Engineer: Which surface of the target does this antibody Fv cover? The target is TusC, a sulfurtransferase complex subunit from Motilimonas.

Target sequence: MKLAILNTQAPHGNANARESLDAVLALSAFTEQLTVLFSGDGVYQLQPNQQPQAIMQRHIEPMFKLLDLYDVESVFVSLEDCQQRHLDPTQLAIPVTALSASDFNQVLQQQQYLIKF

Starting design: VH: DVQLQESGPSLVKPSQTLSLTCSVTGDDISDDLWSWIRKFPGNRLEYMGFVYGPGAPKYNPSLKSRISITRDTSKNQYYLDLNSVTTEDTATYYCANDSLDYWGQGTLVTVSA VL: DIVLTQSPATLSVTPGNSVSLSCRASQSVYVQLHWYQQKSHESPRLLIKYASSLESGIPSRFSGSGSGTDFTLSINSVETEDFGMYFCQQGVTSLDTFGGGTKLEIK

Analyst: It covers a helical face around target Glu61, Lys65 and Asp68, plus loops near Pro48 and Pro95. All structures and outcomes here are predictions, untested by experiment. Binder residues are labelled heavy or light and numbered sequentially along each chain; the others are the target's. Each variant is compared with the reference, the best design so far.

Engineer: I only have budget for improvements. Does light Ser53 to Leu with light Ser94 to Thr qualify?

Analyst: It doesn't; predicted binding goes down. Light Ser94 lies against target Lys65 and hydrogen-bonds to Asp68, while light Ser53 has no consistent partner. The variant cannot be placed reliably, so neither swap can be singled out.

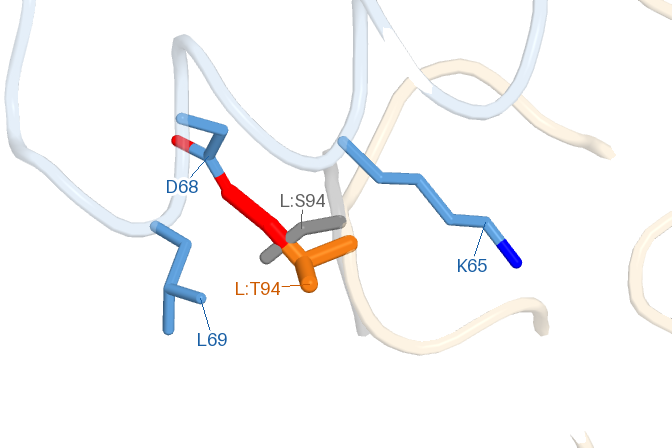
Light Ser94 to Thr, old side chain gray and new orange, with target Lys65, Asp68 and Leu69 in blue. Dashes in these pictures mark polar contacts in a single prediction; the text goes by what most predictions agree on, which may be fewer bonds.

Engineer: Do heavy Asp31 to Tyr, heavy Ser35 to Asp and light Gln32 to Trp reduce the hold on the target?

Analyst: Yes, the modelled hold is reduced. The original heavy residues only graze the target, but light Gln32 hydrogen-bonds to the Ala93 backbone. Tryptophan may be too bulky there, though no dependable structure confirms it.

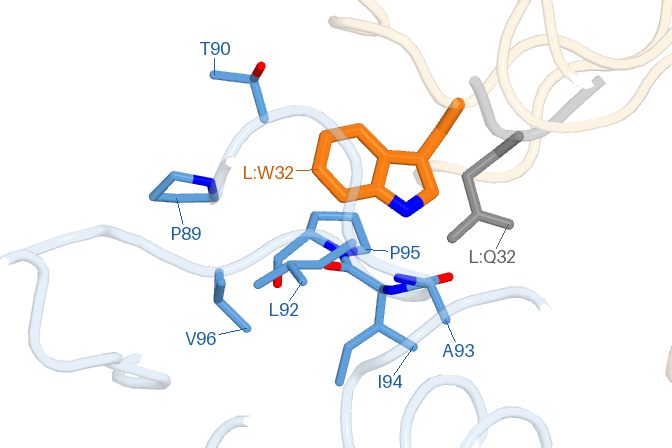
Light Gln32 to Trp beside target Leu92, Ala93, Ile94 and Pro95.

Engineer: Heavy Ala56 to Tyr with light Thr93 to Leu would impair recognition. True?

Analyst: True, predicted recognition is impaired. Heavy Ala56 brushes target Leu69 and Tyr70, and light Thr93 makes no lasting contact. The new arrangement is uncertain, leaving the loss unexplained.

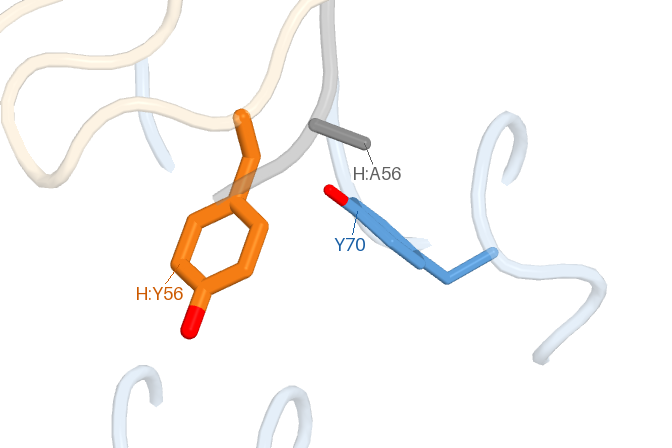
Heavy Ala56 to Tyr near target Tyr70.

Engineer: Up, down or flat: how do heavy Tyr52 to Arg and heavy Ala56 to Leu affect binding?

Analyst: Down, in the prediction. Heavy Tyr52 rests on target Leu25 and Leu66, a greasy patch that probably suits a ring better than a charge. Neither new side chain can be located with confidence.

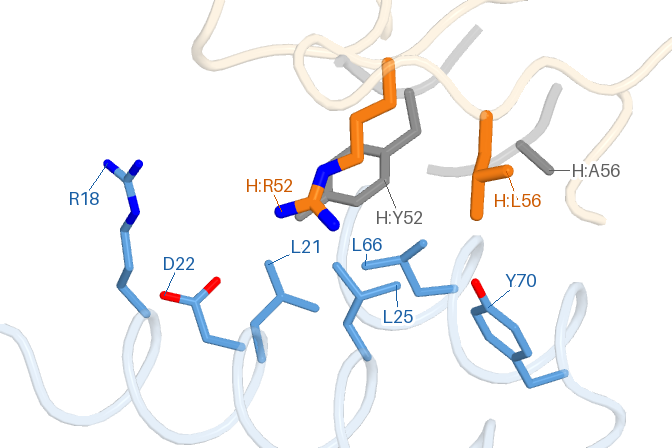
Heavy Tyr52 to Arg and heavy Ala56 to Leu, with target Leu25, Leu66 and Tyr70.

Engineer: Does light Gln32 to Ile with light Val92 to Leu enhance binding?

Analyst: No, it reduces predicted binding. Isoleucine's side chain cannot replace glutamine's hydrogen bond to target Ala93, a plausible cost. Light Val92 only skims Pro95, and the variant's own contacts are unresolved.

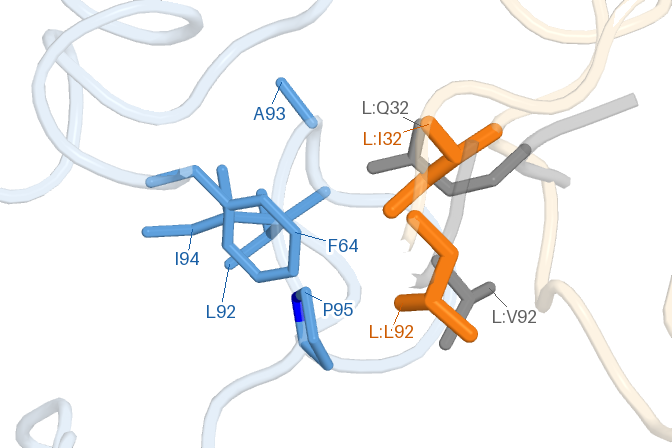
Light Gln32 to Ile and light Val92 to Leu, with target Phe64, Ala93 and Pro95.

Engineer: Does heavy Asp98 to Tyr with light Ser94 to Gln earn a place in my budget?

Analyst: It doesn't; computed binding falls. Tyrosine removes a negative charge near target Glu61 but may crowd Pro62, while glutamine may be too long to keep serine's bond to Asp68. No trustworthy pose settles it.

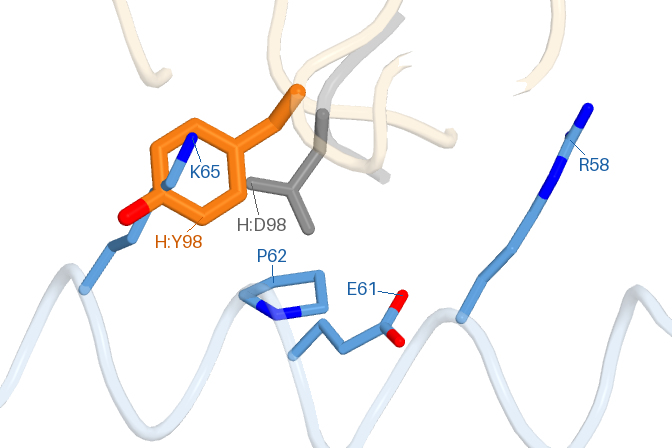
Heavy Asp98 to Tyr, laid onto the reference pose, with target Glu61, Pro62 and Lys65.

Engineer: Do heavy Asp98 to Ala and light Gln32 to Arg loosen the hold?

Analyst: No, the predicted hold becomes far firmer, and this is the new reference. Heavy Ala98 still touches target Pro62 without setting an acid beside Glu61. Light Arg32 keeps the Ala93 backbone bond, forms a salt bridge with Glu61 and lies against Phe64 and Pro95. Both swaps suit Glu61's negative charge, which probably explains the gain, though their shares are unknown. Elsewhere, heavy Tyr52 gains a hydrogen bond to Asp22, while those from heavy Tyr47 and the heavy 98 backbone to Lys65 disappear.

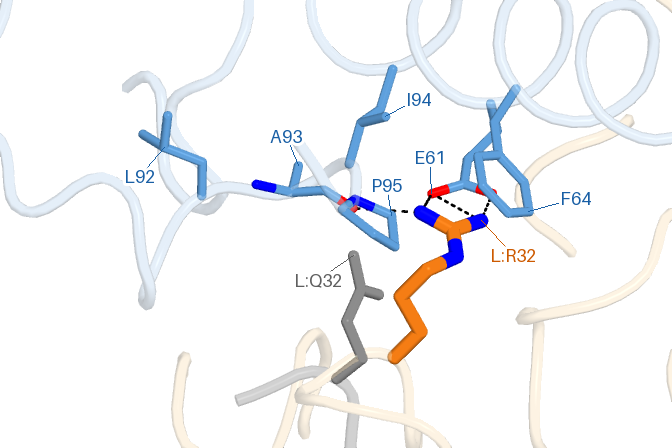
Light Gln32 to Arg among target Glu61, Phe64, Ala93 and Pro95.

Engineer: Light Tyr50 to Arg with light Asp96 to Arg would impair recognition. True?

Analyst: True, and the predicted loss is large. Light Tyr50 contacts target Pro48 and Ala93 and hydrogen-bonds to Glu61; light Asp96 pairs with Lys65. The variant's placement is unreliable, but losing the ring and facing Lys65 with a positive charge could both hurt.

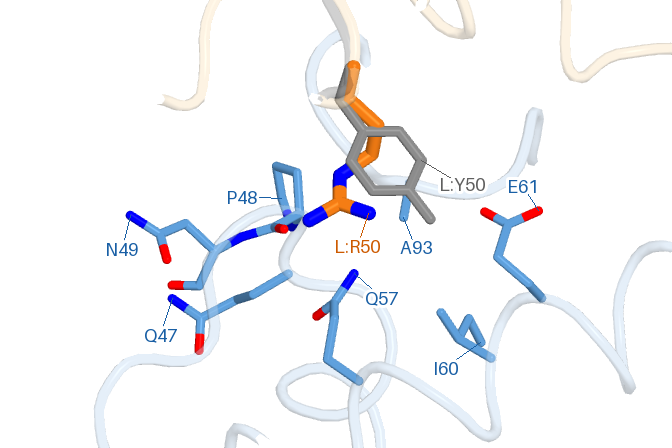
Light Tyr50 to Arg, laid onto the reference pose, with target Pro48, Glu61 and Ala93.

Engineer: Up, down or flat for heavy Tyr52 to Leu with light Val31 to Lys?

Analyst: Predicted binding goes down. Heavy Leu52 retains target Leu25 and Leu66 but loses Leu21 and the Asp22 hydrogen bond, suggesting that tyrosine's reach and hydroxyl matter. Light position 31 stays marginal, and light Tyr30 loses contact with Pro95.

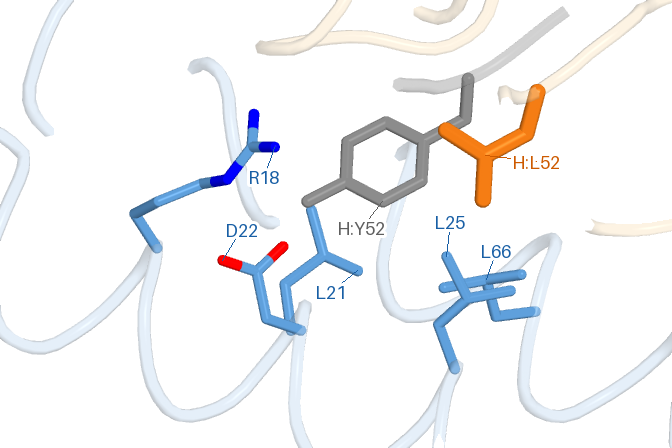
Heavy Tyr52 to Leu beside target Leu21, Asp22, Leu25 and Leu66.

Engineer: Does heavy Ser30 to Thr with light Val92 to Ile enhance binding?

Analyst: Yes, it enhances predicted binding, and both swaps join the reference. Two glancing contacts become definite: heavy Thr30 hydrogen-bonds to target Arg18, and light Ile92 sits against Pro95. Light Tyr30 also engages Thr90. Each swap adds one carbon, perhaps enough to close a small gap.

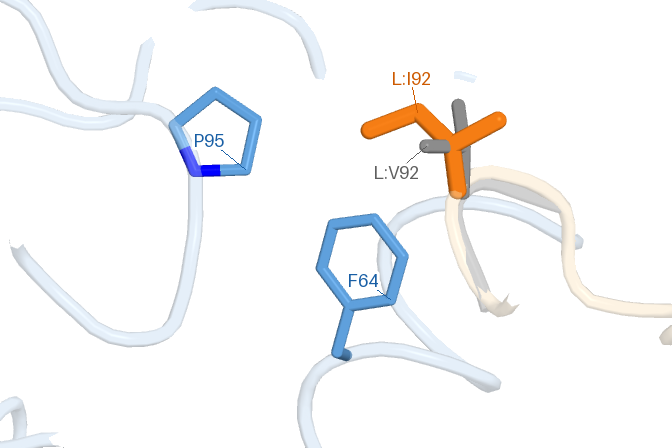
Light Val92 to Ile with target Phe64 and Pro95.

Engineer: Do heavy Ser99 to Ala, light Ser53 to Thr and light Gly91 to Ser qualify for the budget?

Analyst: They qualify; modelled binding goes up, making this the reference. Heavy Ala99 keeps serine's contact with target Glu61, light Thr53 trades a hydrogen bond to Asn49 for packing, and light position 91 remains peripheral. The heavy Gly55 backbone gains a bond to Tyr70. These small shifts don't reveal which swap helps.

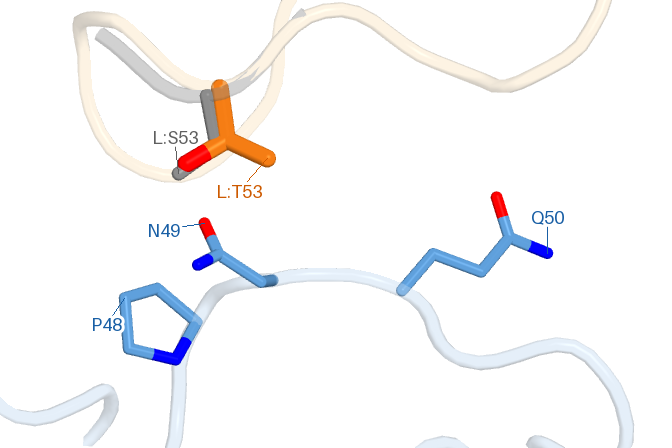
Light Ser53 to Thr near target Pro48, Asn49 and Gln50.

Engineer: Do heavy Ala98 to Leu, heavy Tyr102 to Phe and light Thr93 to His weaken the hold?

Analyst: Yes, the computed hold weakens. Heavy Leu98 reaches the same residues as alanine, and heavy Phe102 loses tyrosine's contact with target Arg58. Light His93 adds bonds to Lys65 and Asp68, but heavy Leu33 and heavy Phe50 come away from Lys65, and the Tyr70 bond goes. The losses apparently outweigh the new bonds.

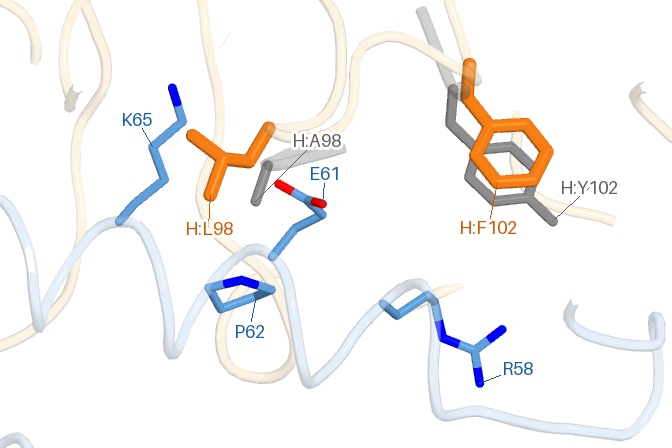
Heavy Ala98 to Leu and heavy Tyr102 to Phe, with target Arg58, Glu61, Pro62 and Lys65.

Engineer: Heavy Gly53 to Thr with heavy Pro57 to Ile would impair recognition. True?

Analyst: Not true; predicted recognition stays about steady, and the reference stands. Heavy Thr53 reaches target Leu25 where glycine has no partner, while heavy position 57 still only grazes Leu69. Heavy Tyr52 loses Leu66 and heavy Ala98 loses Glu61, possibly cancelling the gain.

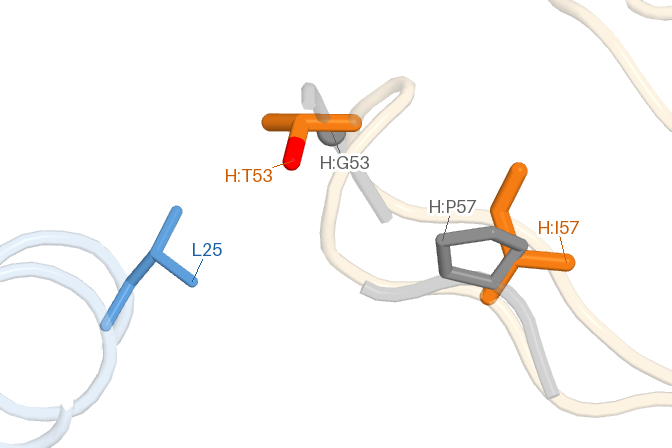
Heavy Gly53 to Thr and heavy Pro57 to Ile, with target Leu25.

Engineer: Up, down or flat for heavy Asp28 to Ser with light Tyr50 to Trp?

Analyst: Sharply down, as modelled. Heavy Ser28 gives up a salt bridge to target Arg18. Light Trp50 still covers Pro48 and Ala93 but loses Glu61, hydrogen bond included. Bonds to Tyr70 and Thr90 vanish too. Each swap deprives a charged target residue of a partner, so either could be responsible.

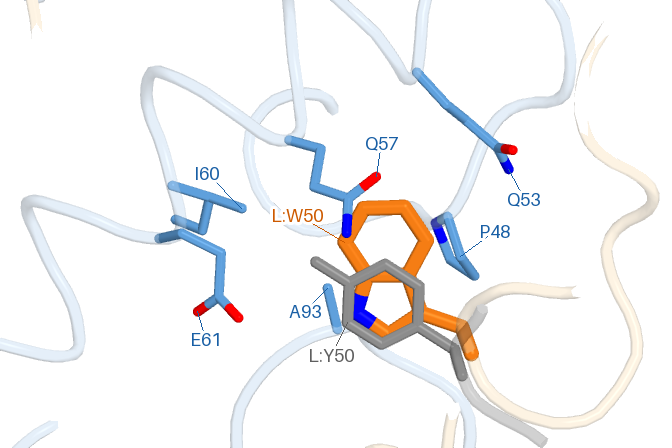
Light Tyr50 to Trp beside target Pro48, Glu61 and Ala93.

Engineer: Does light Tyr30 to Arg with light Thr53 to Ser enhance binding?

Analyst: No, expected binding drops. Light Tyr30 lies along the target loop and bonds to the Thr90 and Leu92 backbone, whereas arginine keeps only Pro95. Light Ser53 also loses threonine's packing against Asn49. Both losses may contribute.

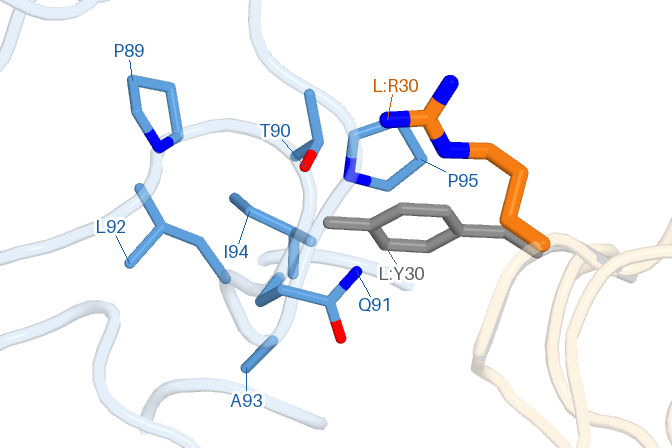
Light Tyr30 to Arg along the target loop from Pro89 to Pro95.

Engineer: Is heavy Gly53 to Thr with heavy Lys58 to Phe worth my budget?

Analyst: It isn't; predicted binding is roughly flat. Heavy Thr53 finds no stable partner here, and heavy Phe58 touches target Leu69 as lysine does. Light Ser94 exchanges packing for bonds to the target backbone, and the Tyr70 bond is lost.

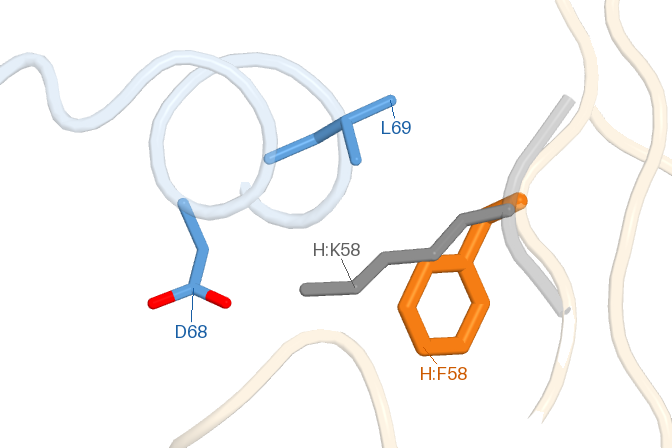
Heavy Lys58 to Phe near target Asp68 and Leu69.

Engineer: Which design comes out best overall?

Analyst: The one carrying heavy Ser30 to Thr, Asp98 to Ala and Ser99 to Ala, with light Gln32 to Arg, Ser53 to Thr, Gly91 to Ser and Val92 to Ile. It is predicted to bind far better than the start, with a confidently modelled interface.

Final design: VH: DVQLQESGPSLVKPSQTLSLTCSVTGDDITDDLWSWIRKFPGNRLEYMGFVYGPGAPKYNPSLKSRISITRDTSKNQYYLDLNSVTTEDTATYYCANAALDYWGQGTLVTVSA VL: DIVLTQSPATLSVTPGNSVSLSCRASQSVYVRLHWYQQKSHESPRLLIKYASTLESGIPSRFSGSGSGTDFTLSINSVETEDFGMYFCQQSITSLDTFGGGTKLEIK

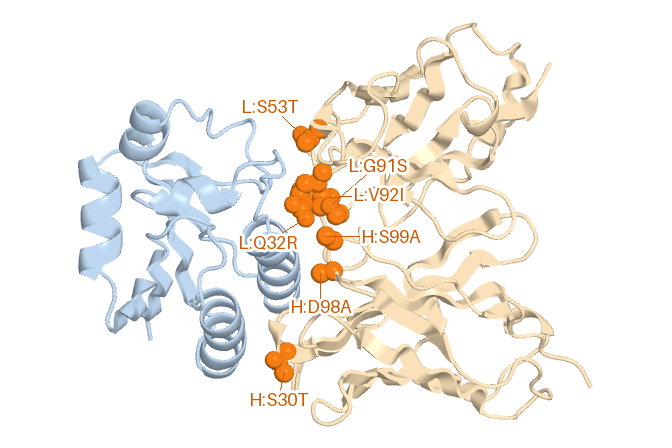
The whole final complex, target pale blue and binder pale orange, with side chains that differ from the start as orange spheres.

Engineer: What does this target want from a binder?

Analyst: The predictions favor matched charges. Target Glu61 is best served by light Arg32, the hydroxyl of light Tyr50 and a small neutral residue at heavy 98. The target's basic residues take acids: light Asp96 for Lys65, heavy Asp28 and heavy Asp31 for Arg18, and heavy Asp27 and heavy Asp32 for Arg58.

They also favor tyrosines that both pack and hydrogen-bond, at heavy 52, light 30 and light 50, and a small polar light Ser94 beside target Asp68. At the edges, modest additions such as heavy Thr30, light Thr53 and light Ile92 accompany gains.

They argue against replacing those tyrosines, removing the salt-bridging acids, putting an acid beside target Glu61, or adding bulk at heavy 56 or heavy 98. Because the swaps come in groups, each single-position preference remains an inference.